# Fitting a minibinder to a HEPN domain protein

The surface this binder covers is made of two helical stretches of a Cthe-2314-like HEPN domain-containing protein from Vibrio, where nonpolar side chains lie among charged and polar ones. All structures and binding effects described here come from computation, and none has been measured in a laboratory.

The target sequence: MEYEQDYRLYIERLGVGAKDTVASSVDSYVSYLKSVESYLNIEVNPASLANKSQEIDIVRKLTQLNVVTKKTVSNYRSAMRQYSNMVENLNLERDENYYLSSYELNDQLKSSLFSVLQELQMTEVILIDCILLGYSIIQQRTKGVLDFTFKETDIQRKGLNALGTLYCSLFGDELKRDIKQIADIRNNIAHRYAYEHFSQSMNSEKSLNKAEIVDKTVQLLSDKAKAHSLNSKLLSNLKRAESELDS

The starting minibinder, 94 residues long: HGEPDYLRVRWSVKALRKPIPENPGKAANLLLTYLAGLADYITPEQFLDAVNKISDIAGRWRRGEIDKETGRRELNAVAEELLRIAEKVLRGMQ

Co-folded model of the target and the binder:
Amino acid sequence: MEYEQDYRLYIERLGVGAKDTVASSVDSYVSYLKSVESYLNIEVNPASLANKSQEIDIVRKLTQLNVVTKKTVSNYRSAMRQYSNMVENLNLERDENYYLSSYELNDQLKSSLFSVLQELQMTEVILIDCILLGYSIIQQRTKGVLDFTFKETDIQRKGLNALGTLYCSLFGDELKRDIKQIADIRNNIAHRYAYEHFSQSMNSEKSLNKAEIVDKTVQLLSDKAKAHSLNSKLLSNLKRAESELDS
Amino acid sequence: HGEPDYLRVRWSVKALRKPIPENPGKAANLLLTYLAGLADYITPEQFLDAVNKISDIAGRWRRGEIDKETGRRELNAVAEELLRIAEKVLRGMQ
């Protein structure tokens, strides 16, 4: 169990001035929590036993096992209540990410990197769709005056900055800064995360601390949110332009 | 659901109807991109199943374990499954 020493002190303070019965109760309460851990194959910690809802769930699981008496379950519940009271009163509650292994945190980092790369690729494809539609509108509206032509493959080969320039020439500069920001994010990730550094990070994860892994994951999720926001605005403009082609 | 959600799924539906590219890397990349448009509207199980199928098929194709015709046919089957899911999601938004 985590915070055993603090729990012992917490129980002792409830009975300050008591004699051998207080000391016996402390040992019993600790033993009850260790029994709960053993029966359910869980660790008692500030994420697993922080509130009454979690206490009730553990009691339900113990009752379903039917390996201990109703009186014994009642004793375990009393010890669990004091642990959750300690967690609350000392502000010890943790989210599940605090207890994840370095392997699990690296797996979350890989998933986040994959997700942001997918969103950035979506940005490129949406920009291409917007440009090709804009060119189709120009071709339709200038028919009989100009012989305007274009090749899809010429547009599809362009990098994100070049696509952004063409998009802005057709749709205006409203999203120019946002597109530049996403292009910078893509370049940063390509140089630091997506190729050699991501593979090496998995092989050398022994050298990264958990806080660094979490910070990198948070940054990637922030980058994804920015790309997601831009993509929503681009899709709105794409839909609006589609109605112009039909008219 | 709102207009941005509808537009993402609508885009993915239109995109999934496009032909599978003739290069395994391009094919996998585009299908994973279309899947990204659906990620928030399908179950984690559906998402992971699609990722695993796309990665497996494209990997076997890249390594020469299956030919282009087989690789494109198998990826098209994944795209058709995703299309059915996406169309159901899109109808639920209307």
């Amino acid at each position: 169990m985590e915070y055993e020493q603090d729990y012992r002190l917490y129980i002792e303070r409830l009975g300050v001035g008591a004699k051998d019965t207080v000391a016996s109760s402390v040992d019993s309460y600790v033993s009850y929590l260790k029994s709960v851990e053993s029966y359910l194959n869980i660790e008692v910690n500030p994420a697993s036993l922080a509130n009454k809802s979690q206490e009730i769930d553990i009691v339900r699981k113990l009752t379903q096992l039917n390996v201990v008496t109703k009186k014994t379950v009642s004793n375990y519940r009393s010890a669990m209540r004091q642990y959750s009271n300690m967690v609350e009163n000392l502000n010890l509650e943790r989210d599940e990410n605090y207890y994840l292994s370095s392997y699990e945190l690296n797996d979350q980092l890989k998933s986040s990197l994959f997700s942001v790369l997918q969103e950035l690729q979506m940005t490129e494809v949406i920009l291409i769709d917007c440009i090709l539609l804009g060119y189709s509108i120009i071709q339709q509206r200038t028919k009989g005056v100009l012989d305007f032509t274009f090749k899809e493959t010429d547009i599809q080969r362009k990098g994100l900055n070049a696509l952004g320039t063409l998009y802005c020439s057709l749709f205006g500069d409203e999203l120019k800064r946002d597109i530049k920001q996403i292009a910078d994010i893509r370049n940063n990730i390509a140089h630091r995360y997506a190729y050699e550094h991501f593979s090496q990070s998995m092989n050398s994860e022994k050298s990264l601390n958990k806080a660094e892994i979490v910070d990198k994951t948070v940054q990637l999720l922030s980058d994804k949110a920015k790309a997601h926001s831009l993509n929503s605005k681009l899709l709105s403009n794409l839909k609006r332009a589609e109605s112009e082609l039909d008219s | 659901h709102g207009e941005p959600d509808y537009l993402r799924v609508r885009w993915s539906v239109k995109a999934l109807r496009k032909p599978i590219p003739e290069n395994p890397g391009k094919a996998a990349n585009l299908l994973l991109t279309y899947l990204a448009g659906l990620a928030d509207y399908i179950t984690p199980e559906q998402f992971l199943d699609a990722v695993n199928k796309i990665s497996d098929i494209a990997g076997r194709w890249r390594r020469g374990e299956i030919d282009k015709e087989t690789g494109r046919r198998e990826l098209n089957a994944v795209a058709e499954e995703l299309l059915r899911i996406a169309e159901k999601v899109l109808r639920g938004m209307q």

Each variant is built on and compared with the template, meaning the best design so far. Residues numbered above 100 always belong to the target, and the others named here belong to the binder.

## The target's K239 and F114

Can you tell me whether binding gets worse or better with E3D+F47T? Most likely neither, according to the prediction, so the starting design remains the template.

The binder's E3, in helix 1, forms a salt bridge with the target's K239, while F47, in helix 3, rests against the target's F114. Neither smaller replacement keeps a steady contact, which suggests that both interactions are dispensable in this setting.

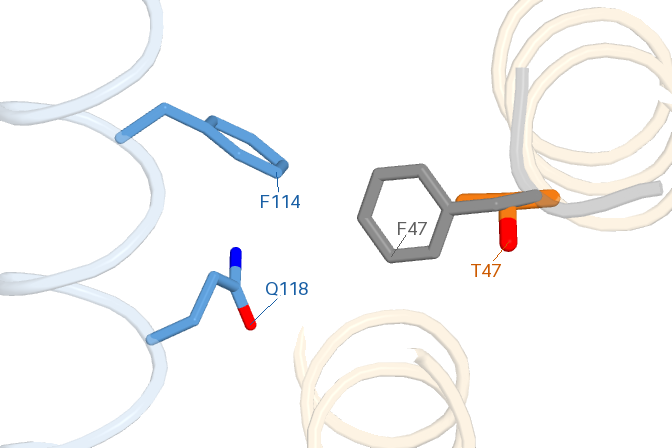
F47T is shown with the old side chain in gray, the new one in orange, and the target's F114 and Q118 in blue. These views use one predicted model apiece and draw its polar contacts as dashes; the description keeps to bonds found in a majority of the models.

## Helix 1 and its surroundings

How would you evaluate the effect of L7K on affinity? Predicted affinity decreases sharply.

The binder's L7 nestles against the target's L235, S236 and K239, and with lysine there the binder has no reliable modelled placement. The likely trouble is a positive charge pressed against a leucine and beside another lysine.

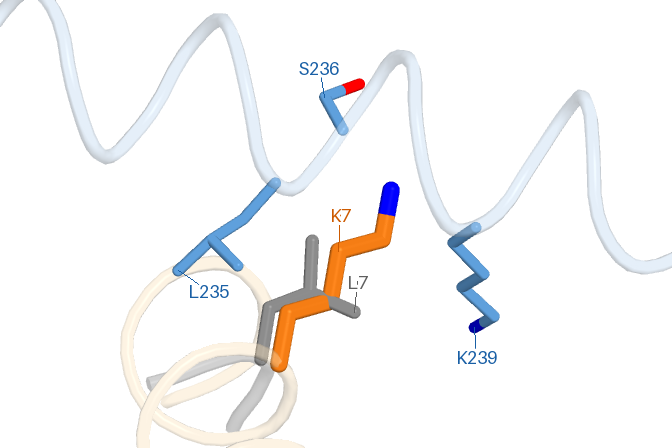
L7K is laid onto the template's pose beside the target's L235, S236 and K239.

Is there any binding benefit from R10Y+W11F? None: the pair is predicted to be a serious liability.

In the template, R10 pairs with the target's E242. W11 lies against M122, V125, I126 and L235 and hydrogen-bonds to D129. The variant yields no convincing complex. Tyrosine lacks arginine's charge, and phenylalanine lacks tryptophan's breadth and ring NH, so either change could be responsible.

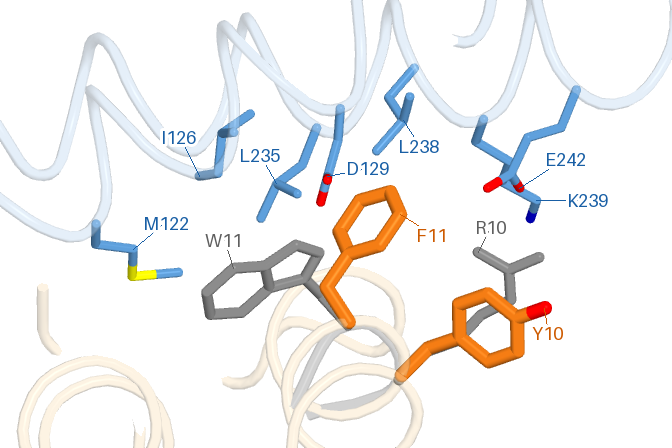
R10Y+W11F is overlaid on the template's pose among the target's M122, I126, D129, L235 and E242.

What does N29F do to the strength of the complex? It weakens the modelled complex greatly.

The binder's N29, in helix 2, only grazes the target's Q121, yet phenylalanine here leaves the binding arrangement uncertain. The ring may be too bulky, but so faint a contact does not explain the result.

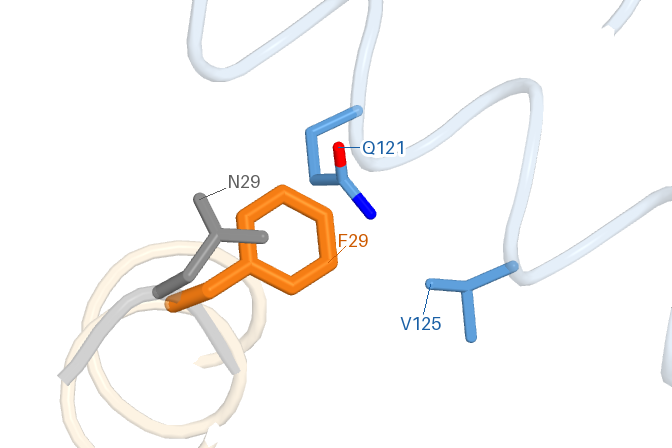
N29F is placed on the template's pose near the target's Q121 and V125.

Would K14R+D40N outcompete the template for the target? No, it is predicted to lose by a wide margin.

The binder's K14, in helix 1, makes a salt bridge with the target's E242, and D40, in a loop, brushes H228. The variant cannot be placed with confidence. Both changes look mild, but one reshapes a charged group and the other removes a charge, and we cannot separate their effects.

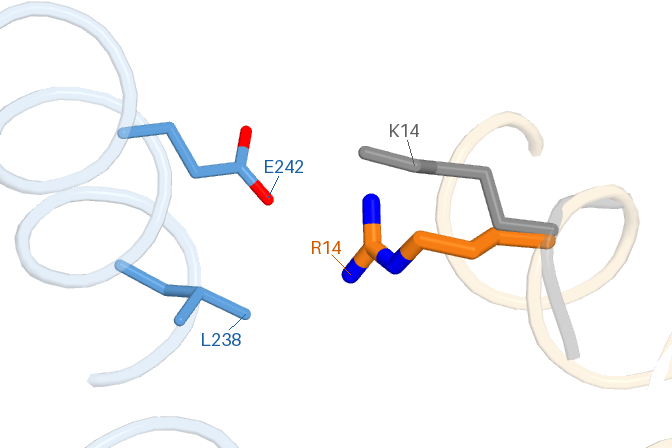
K14R is laid onto the template's pose beside the target's L238 and E242.

## The target helix from S115 to D129

Say we engineer A15R+A36Y into the binder: gain, loss, or no real change in binding? It is a predicted gain, and this variant becomes the template.

A15, in helix 1, has no steady partner, whereas R15 reaches the target's V125 and forms a salt bridge with D129. In helix 2, Y36 keeps alanine's contact with the target's Q118 and adds S115. Elsewhere, the binder's T33 gains hydrogen bonds to Q118, while K18 gives up its bridge to D129 and R8 leaves H228. The larger side chains plausibly cover surface that alanine cannot reach, though the credit belongs to the pair.

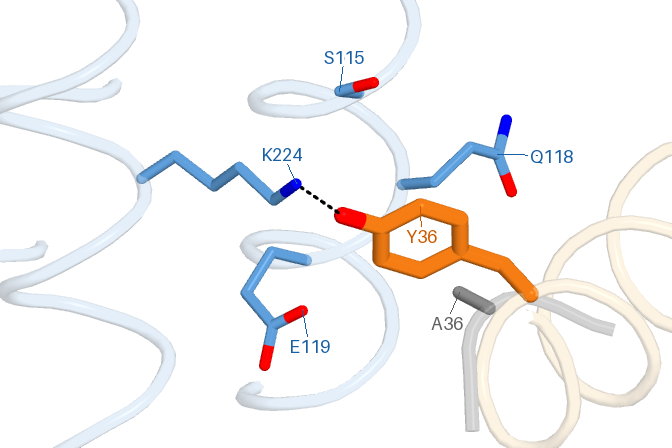
A36Y appears with the target's S115, Q118, E119 and K224.

Does binding get worse or better with R8L+Y36F? Most likely far worse, the prediction says.

The binder's R8, in helix 1, bridges to the target's E119 and leans on M122, while Y36 covers S115 and Q118. With the charge of one and the hydroxyl of the other removed, no dependable pose emerges. Either polar group, or both, may matter.

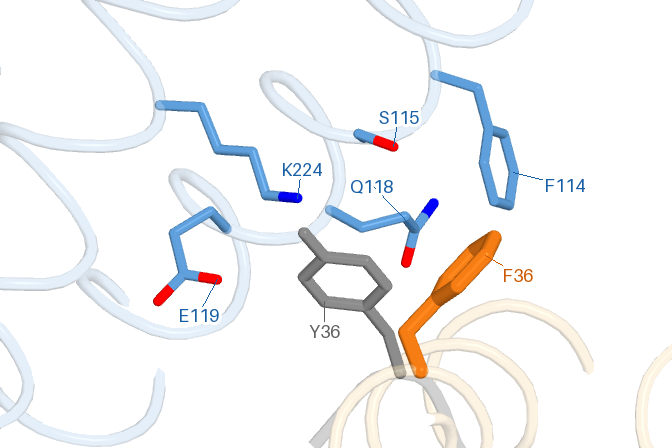
Y36F is overlaid on the template's pose near the target's F114, S115, Q118, E119 and K224.

## The target helix from L235 to E242

What effect would you assign to L7V+R10K? Computed affinity falls steeply.

The template's L7 spans the target's L235, S236 and K239, and R10 lies along K239 while pairing with E242. The variant has no well-defined position on the target. Each replacement keeps its chemical class but is shorter, so reach may matter at one or both positions.

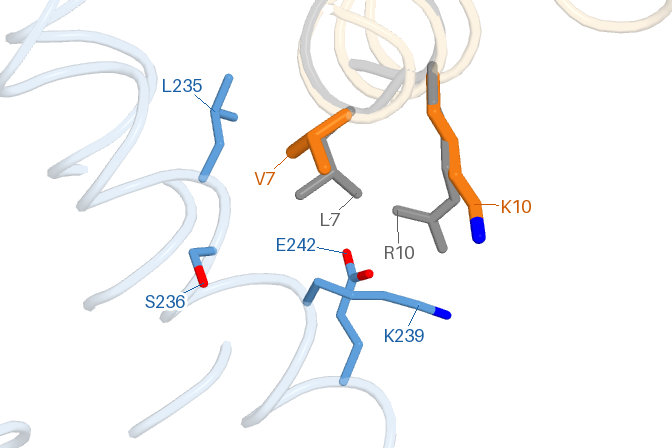
L7V+R10K is placed on the template's pose beside the target's L235, S236, K239 and E242.

Any binding benefit from R10D? None: it is a predicted liability.

The binder's D10 trades arginine's salt bridge with the target's E242 for one with K239, and the binder's K14 now sits near that same positive K239. Y36 gains a hydrogen bond to E119, and T33 loses its backbone hydrogen bond to Q118. The new pairings apparently fail to repay the lost ones and the crowding of like charges.

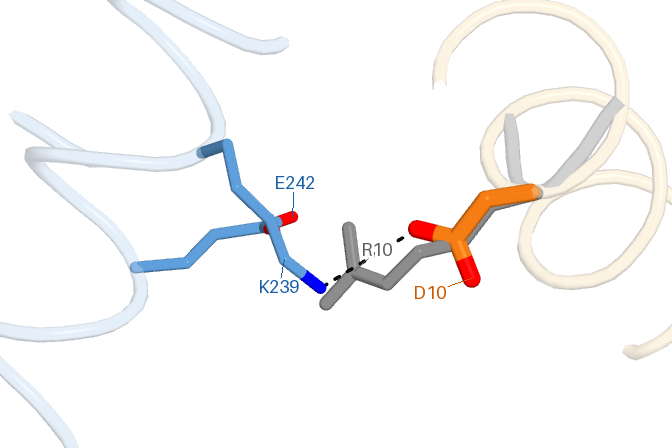
R10D appears with the target's K239 and E242.

## The surface around F114

What does L32Y+V51F do to the strength of the complex? It strengthens the modelled complex greatly, and both changes join R15 and Y36 in the template.

L32, in helix 2, only skims the target's Q118, and V51, in helix 3, has no lasting contact. Y32 and F51 both settle against the target's F114. Their broad rings probably shield that phenylalanine from water, although neither change is tested alone.

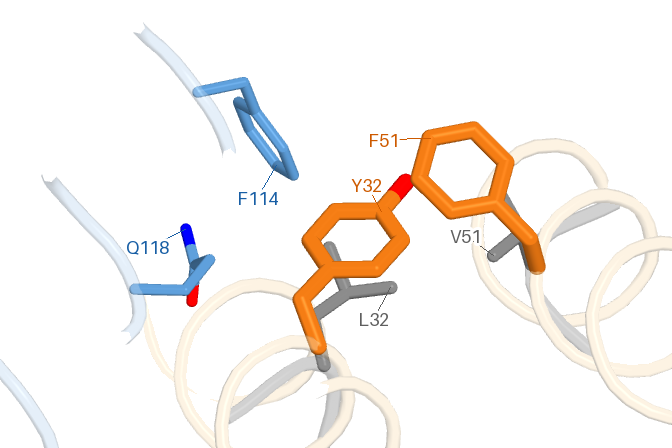
L32Y+V51F appears with the target's F114 and Q118.

## The start of helix 1

Would E3K+D40E outcompete the template? No, it is expected to lose heavily.

K3 drops the salt bridge that E3 makes with the target's K239, and loop position 40 goes from no steady contact to a light touch on H228. Recall that E3D+F47T loses the same bridge at no apparent cost, so that loss alone is a poor explanation. Repulsion between K3 and K239 is possible, as is an effect of D40E.

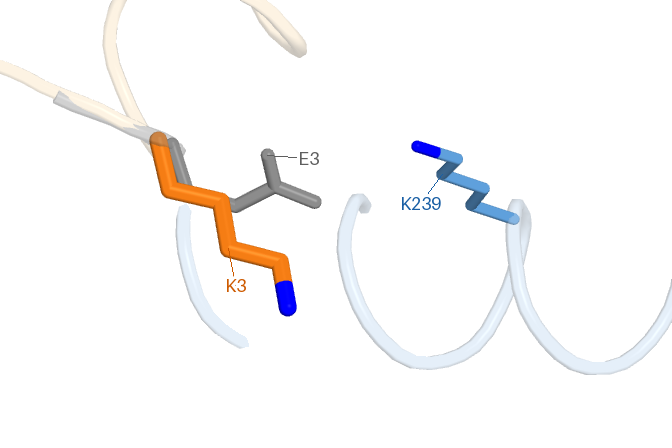
E3K appears with the target's K239.

Say we introduce E3W+R8L: gain, loss, or no real change? The prediction is a large loss.

These changes remove the binder's charged partners for the target's K239 and E119, along with the arginine's packing against M122 and H228 in this template. No trustworthy complex results. Both variants containing R8L fare very poorly, which casts suspicion on it without isolating it.

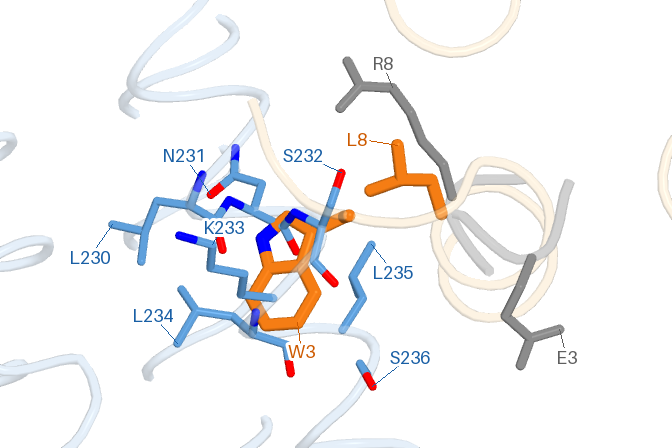
E3W+R8L is laid onto the template's pose beside target residues L230 through S236.

Can you tell me whether L7V+F51M makes binding worse or better? Much worse, most likely, by the computed ranking.

The binder's M51 still meets the target's F114, as F51 does. V7, however, keeps only L235, losing S236 and K239, and the binder's E3 and R10 lose their bridges to K239 and E242. This suggests that valine seats helix 1 poorly, consistent with L7V+R10K, though losing the ring at position 51 may contribute.

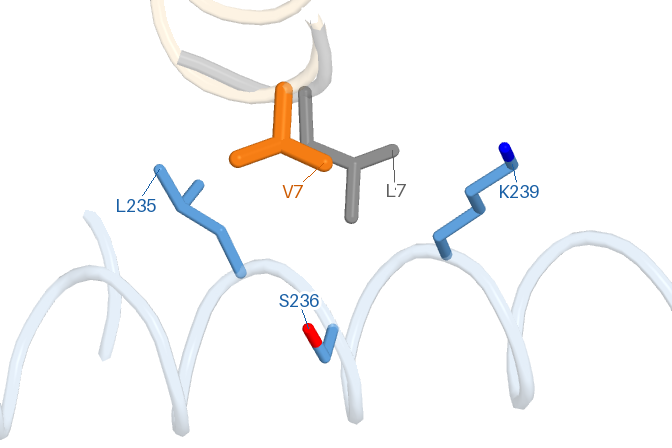
L7V appears with the target's L235, S236 and K239.

## Helix 2 opposite Q121 and M122

How would you evaluate the effect of T33V on affinity? Predicted affinity increases, and the change is kept.

The binder's T33 hydrogen-bonds to the target's Q118 and Q121 and rests against Q121 and M122. Valine, similar in shape but with a methyl in place of the hydroxyl, keeps the packing and loses the hydrogen bonds. Those bonds may not repay the cost of taking a hydroxyl out of water.

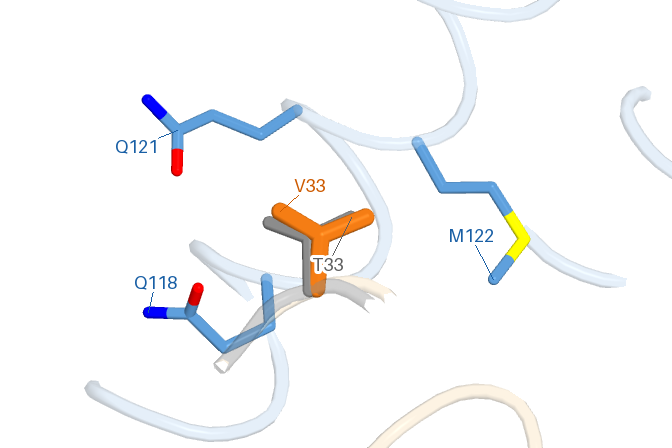
T33V appears with the target's Q118, Q121 and M122.

## The whole interface

The best design overall carries A15R+L32Y+T33V+A36Y+V51F. It ranks far above the start in predicted binding, and its interface is modelled with confidence.

Its sequence: HGEPDYLRVRWSVKRLRKPIPENPGKAANLLYVYLYGLADYITPEQFLDAFNKISDIAGRWRRGEIDKETGRRELNAVAEELLRIAEKVLRGMQ

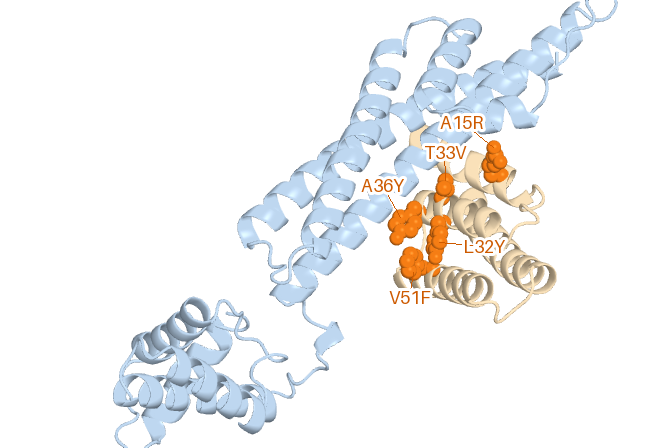
The final complex shows the target in pale blue and the binder in pale orange, with side chains that differ from the start as orange spheres.

So what does this target want from a binder? On helix 1, the predictions favor leucine at position 7 against the target's L235, and tryptophan at 11 over M122, V125 and I126, with a hydrogen bond to D129. Around these, they favor positive binder residues facing the target's acids: R8 for E119, R10 and K14 for E242, and R15 for D129. On helices 2 and 3, they favor aromatic rings at 32, 36 and 51 around the target's F114, and a small nonpolar side chain at 33.

The predictions argue against lysine at binder position 7, aspartate at 10 and phenylalanine at 29, each tested alone. Less certainly, because the evidence comes from paired changes, they discourage shortening L7, shrinking W11, removing R8's charge or making position 3 positive.